Engineer: The target is a DNA-binding transcriptional regulator of the ArsR family: MSSQQVNGSTDADSSAEGSDDDRVFKALANSTRRRMLDALKSGSCSTGQLCEHFPELDRTTVLQHLRVLERAGLVIGTRIGRERHLTLAPLPIKRIHDRWIGEYARAAVELLEELDSE

The starting minibinder is: DEEEEVEKEHKKLMKKLKKKVEEGGDSDFMKMVKKMVILMEVTSDIFGDIEAKKLMILVMKAFLKML

Analyst: All structures and binding changes here are computed predictions, not observations.

Engineer: Assume Ile38Leu and Val42Leu go into the binder's second helix. Is binding predicted to drop?

Analyst: Yes, it's predicted to drop. Originally both residues rest against target Leu28, and Val42 also meets target Arg34. Leucine keeps them hydrophobic but changes their shape, which may spoil the fit. The variant has no reliable pose, so its contacts are unknown.

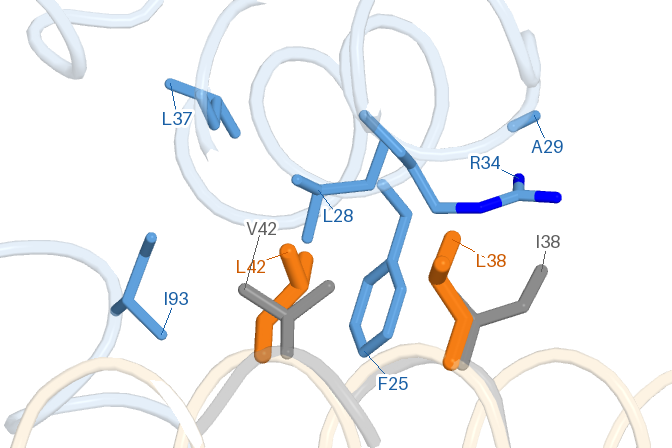
Ile38Leu and Val42Leu laid onto the earlier pose near target Leu28 and Arg34, with old side chains gray, new ones orange and target residues blue. Throughout, dashed lines are the polar contacts of just the one model drawn; only those that persist from model to model count as bonds in the text.

Engineer: How do you rate Lys35Glu, Leu39Met and Lys61Val together?

Analyst: Harmful, most likely. Binder Lys35 lies against target Phe25, Leu39 nestles among target Phe25, Ile96 and His97, and Lys61, on the third helix, grazes target Leu112. The variant can't be placed with confidence. Disturbed packing around Phe25 is plausible, but I can't single out a substitution.

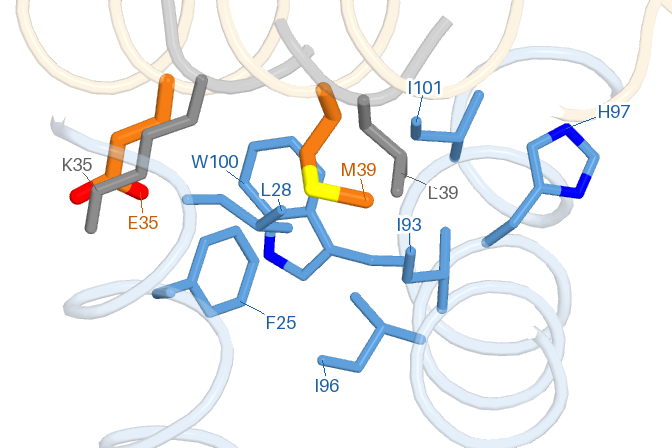
Leu39Met and Lys35Glu near target Phe25, Ile96 and His97.

Engineer: I need a binder at least as good as the running best. Does Met36Lys with Asp45Glu and Lys61Arg clear that bar?

Analyst: No, it's predicted to fall short, and its placement is uncertain. Binder Met36 sits against target Trp100, Ile101 and Tyr104, a hydrophobic patch that may resist a charge. Binder Asp45 is close to the similarly negative target Asp38, and glutamate would preserve that mismatch.

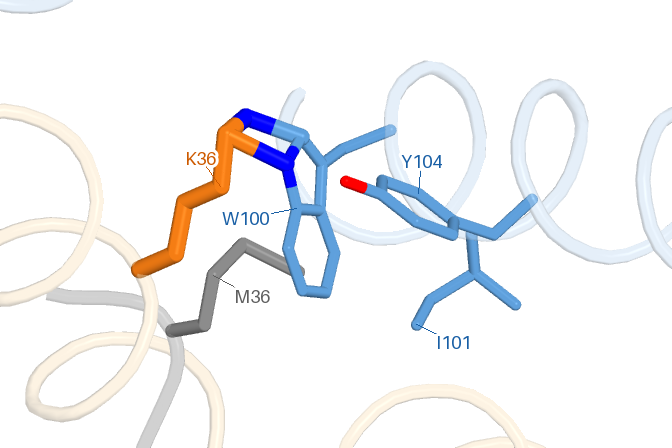
Met36Lys near target Trp100, Ile101 and Tyr104.

Engineer: Could Lys35Tyr, Phe47Tyr and Lys65Val give the binder a tighter hold?

Analyst: No, a looser hold is expected. Beforehand, Lys35 meets target Phe25, Phe47 covers target Pro90, Ile93 and Lys94, and Lys65 reaches target Leu112 and Leu115. With no dependable pose afterward, the cause is unresolved. The starting design remains the running best.

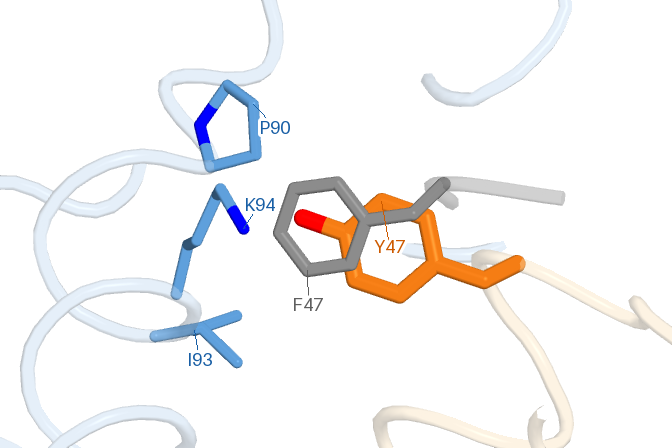
Phe47Tyr near target Pro90, Ile93 and Lys94.

Engineer: Suppose the binder takes Phe29Met, Asp45Arg and Met56Asp. Is binding predicted to drop?

Analyst: No, it's predicted to rise sharply, and all three enter the running best. Where Asp45 faces a like charge, Arg45 forms a salt bridge with target Asp38 and a backbone hydrogen bond to target Lys41. On the third helix, Met56 only brushes target His97 and Ile101, whereas Asp56 hydrogen-bonds to His97. Position 29 has no steady contact either way, and binder Phe47 loses target Ile93. The new polar pairings probably explain the gain, though their shares can't be separated.

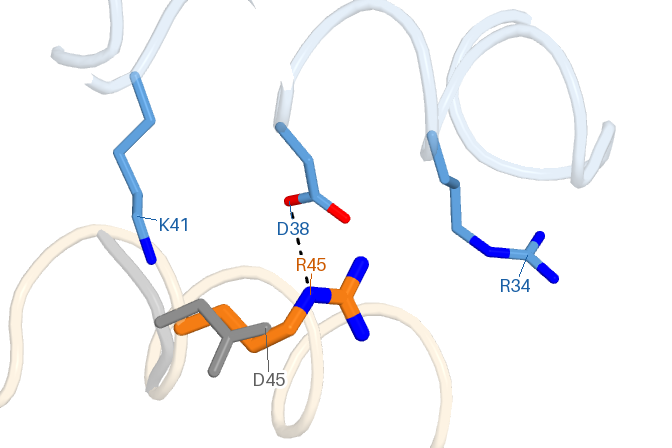
Asp45Arg near target Arg34, Asp38 and Lys41.

Engineer: Rate Thr43Leu with Asp56Leu as the next step.

Analyst: Very harmful, most likely. In the running best, both binder residues engage target His97, Thr43 by packing from the second helix and Asp56 by hydrogen bonding. A leucine side chain can't make that bond, which may contribute, but the variant has no trustworthy pose to check.

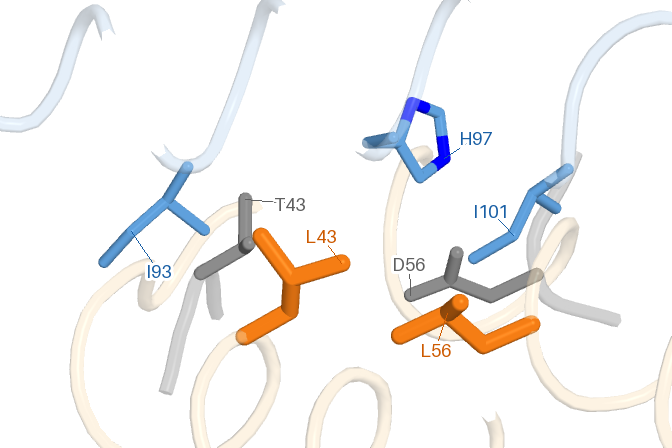
Thr43Leu and Asp56Leu near target Ile93, His97 and Ile101.

Engineer: Does a variant with Met40Asp and Phe47Tyr at least match the running best?

Analyst: No, it's predicted to fall far short. Binder Met40 leans on target Ile101, and Phe47 on target Pro90 and Lys94. The new arrangement is uncertain, but aspartate would bring a charge against a hydrophobic side chain, which is usually costly. The tyrosine may add to the loss.

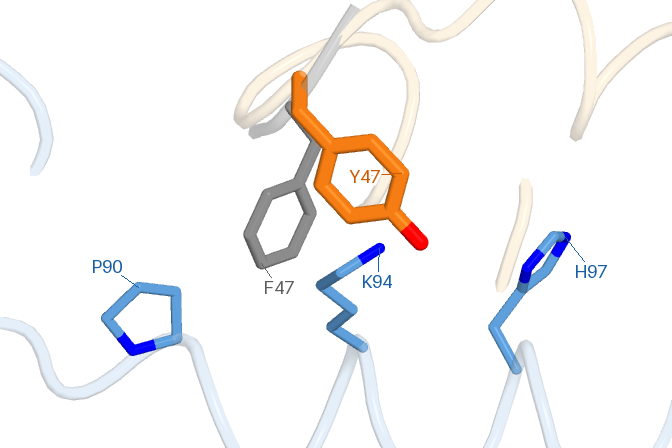
Phe47Tyr near target Pro90, Lys94 and His97.

Engineer: Could Ala62Val, on the binder's third helix, tighten the hold?

Analyst: No, the modelled hold stays similar. Alanine and valine both touch target Ala108, so the extra bulk finds no new partner, while binder Met32 loses target Tyr104. The running best keeps alanine.

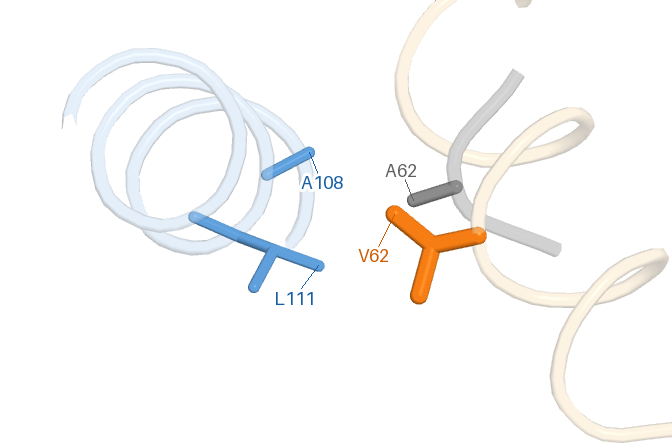
Ala62Val near target Ala108 and Leu111.

Engineer: Assume Phe47Tyr comes in alone. Is binding predicted to drop?

Analyst: Yes, it's predicted to drop. Binder Phe47 rests on target Pro90 and Lys94. Tyrosine hydrogen-bonds to the backbone of target Ala89 and Pro90 and lies against Ile93 and Lys94, while binder Ile46 gains target Leu37. Those contacts don't explain the loss. Perhaps taking the hydroxyl out of water costs more than its bonds repay. Phenylalanine stays.

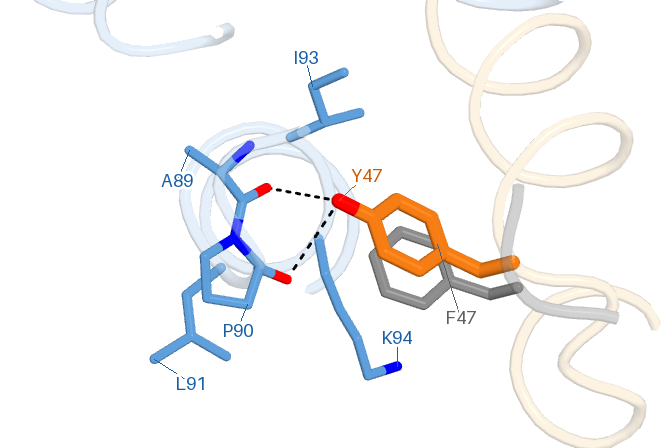
Phe47Tyr near target Ala89, Pro90, Ile93 and Lys94.

Engineer: How would you rate Thr43Tyr for binding?

Analyst: Beneficial, most likely, and it joins the running best. Binder Thr43 meets only target His97, while tyrosine extends across Ile93 and Lys94 too. A salt bridge between binder Asp49 and target Lys94 disappears, so I infer that the ring's broader coverage of this target helix outweighs that loss.

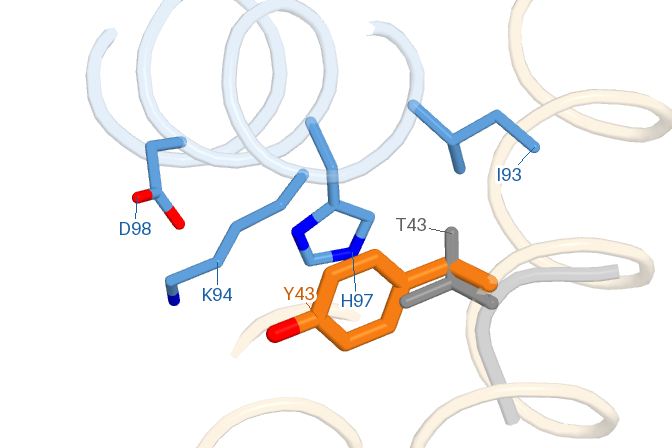
Thr43Tyr near target Ile93, Lys94 and His97.

Engineer: With that running best as the bar, does Lys35Arg with Asp56Glu clear it?

Analyst: Yes, it's predicted to match it, though neither substitution is carried forward. Binder Arg35 keeps lysine's contact with target Phe25 and adds a salt bridge to target Asp22. Glu56 preserves the hydrogen bond to target His97 and also reaches Ile101. The added contacts bring no clear benefit, but keeping the old ones may be why the pair is tolerated.

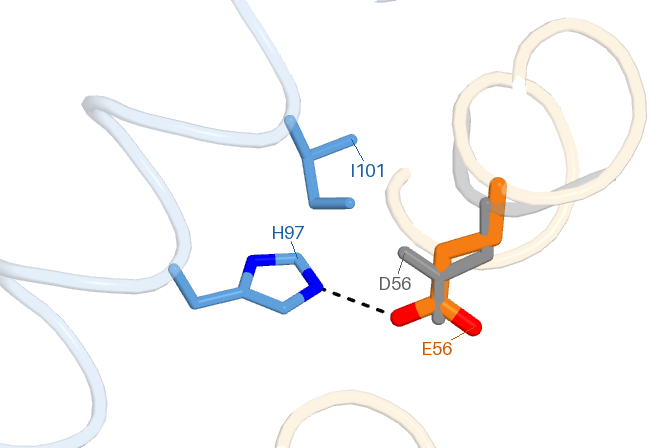
Asp56Glu near target His97 and Ile101.

Engineer: Could Tyr43Ile and Lys65His give a tighter hold?

Analyst: No, the computed hold is much looser. Binder Ile43 retains target Ile93 and His97 but gives up tyrosine's contact with Lys94. His65 has no steady partner, whereas lysine lies along target Leu112 and Leu115. Shorter reach at either position could be responsible.

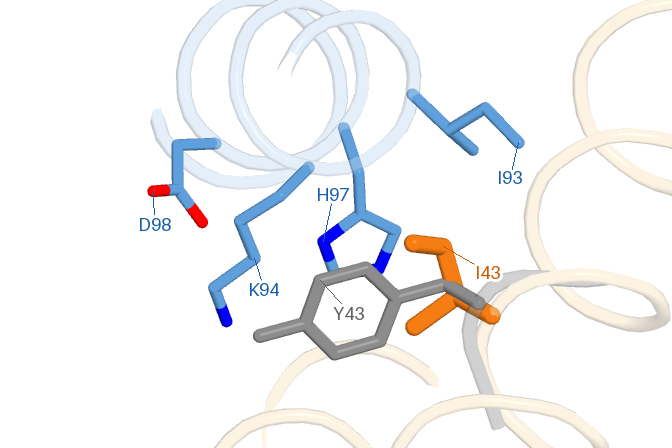
Tyr43Ile near target Ile93, Lys94 and His97.

Engineer: Say Met32Phe and Leu58Lys are introduced. Is binding predicted to drop?

Analyst: No, it's predicted to rise, and both pass into the running best. On the second helix, Phe32 settles against target Trp100, where methionine's partner in the starting design is Tyr104. On the third, Leu58 presses on target Val109, which lysine merely skims.

The neighbors shift as well. Binder Met36 gains target Phe25, binder Leu55 trades target Ala105 for Ile101 and Arg106, and binder Val59 loses target Tyr104. The aromatic pairing or this wider repacking may help, but neither substitution is tested alone.

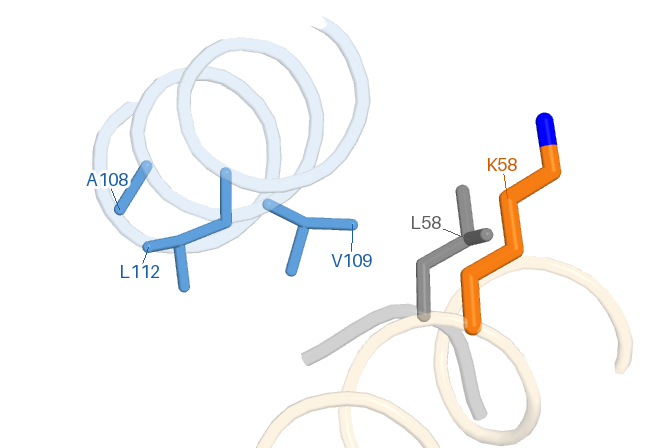
Leu58Lys near target Ala108, Val109 and Leu112.

Engineer: Rate Leu39Val as a change to the binder.

Analyst: Very harmful, most likely. Both side chains touch target Phe25, Ile96 and His97, and binder Phe32 even gains target Tyr104, so the partners alone don't account for it. My inference is that the shorter, beta-branched valine fills this space less snugly and suits the helix less well. Leucine stays.

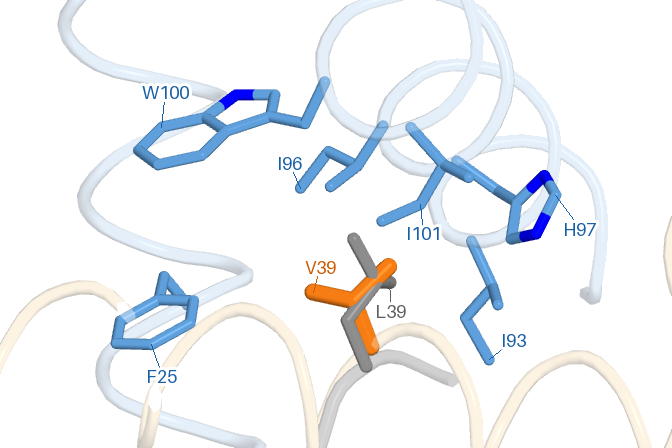
Leu39Val near target Phe25, Ile96 and His97.

Engineer: I need to at least equal the running best. Does Leu55Gln manage that?

Analyst: Yes, it's expected to match it, without replacing it. Binder Leu55, on the third helix, sits against target Ile101 and Arg106. Glutamine makes only glancing contact with those and with target His97 and Gly102. That suggests close hydrophobic packing isn't essential here.

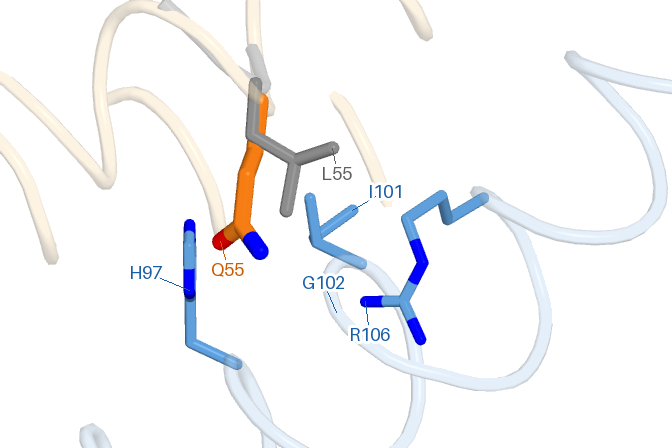
Leu55Gln near target His97, Ile101, Gly102 and Arg106.

Engineer: Could Met36Phe with Leu55Glu strengthen the binder's hold?

Analyst: No, the predicted hold is looser. Phe36 keeps methionine's contacts with target Trp100 and Ile101 but exchanges Phe25 for Tyr104. Glu55 gives up leucine's packing and only grazes target Ile101 and Ala105. Elsewhere, binder Phe32 gains target Tyr104, and binder Lys35 and Leu39 gain target Trp100. The rigid ring may fit less well, or the new charge may be unwelcome, and this step can't distinguish them.

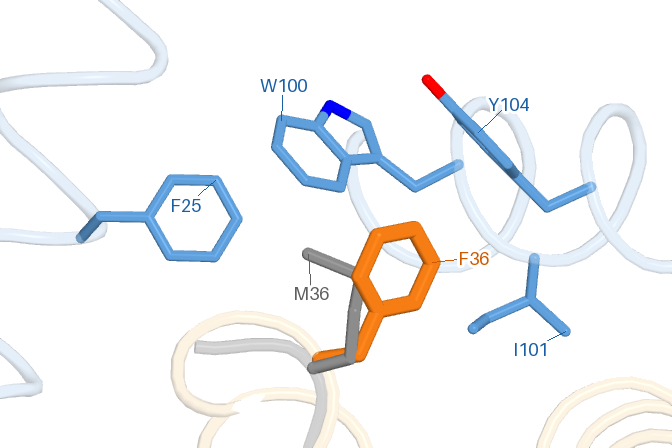
Met36Phe near target Phe25, Trp100, Ile101 and Tyr104.

Engineer: Which design comes out best overall?

Analyst: The one carrying Phe29Met, Met32Phe, Thr43Tyr, Asp45Arg, Met56Asp and Leu58Lys. It's predicted to bind far better than the start, with a confidently modelled interface. Its sequence is: DEEEEVEKEHKKLMKKLKKKVEEGGDSDMMKFVKKMVILMEVYSRIFGDIEAKKLDIKVMKAFLKML

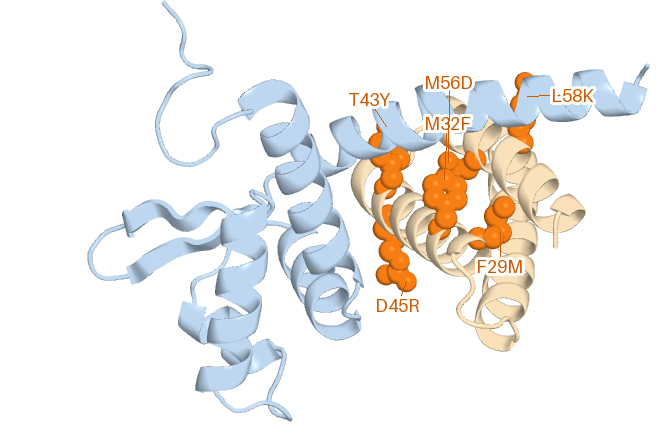
The whole final complex, with the target pale blue, the binder pale orange and side chains that differ from the start as orange spheres.

Engineer: So what does this target want from a binder?

Analyst: The predictions favor a closely fitted hydrophobic face on the binder's second helix. Leu39 sits against target Phe25, Ile96 and His97, with Phe32, Met36 and Met40 covering the patch around target Trp100 and Ile101, and Ile38 and Val42 meeting target Leu28. Further along, they favor tyrosine at 43 and phenylalanine at 47, both beside target Lys94. The evidence is cleanest at 39, 43 and 47, where lone substitutions change the outcome.

They also favor complementary polar groups, namely a positive residue at 45 facing target Asp38 and a carboxylate at 56 for target His97, although that benefit appears only in combination. There is some latitude for valine at 62, glutamine at 55, or arginine at 35 paired with glutamate at 56.

They argue against shortening Leu39 to valine or adding a hydroxyl to Phe47. Less certainly, since other substitutions accompany them, they disfavor charges at 36 and 40, and leucine or isoleucine at 43. Extra contacts alone don't ensure better predicted binding, so the shape and chemistry of each side chain appear to matter as much as what it touches.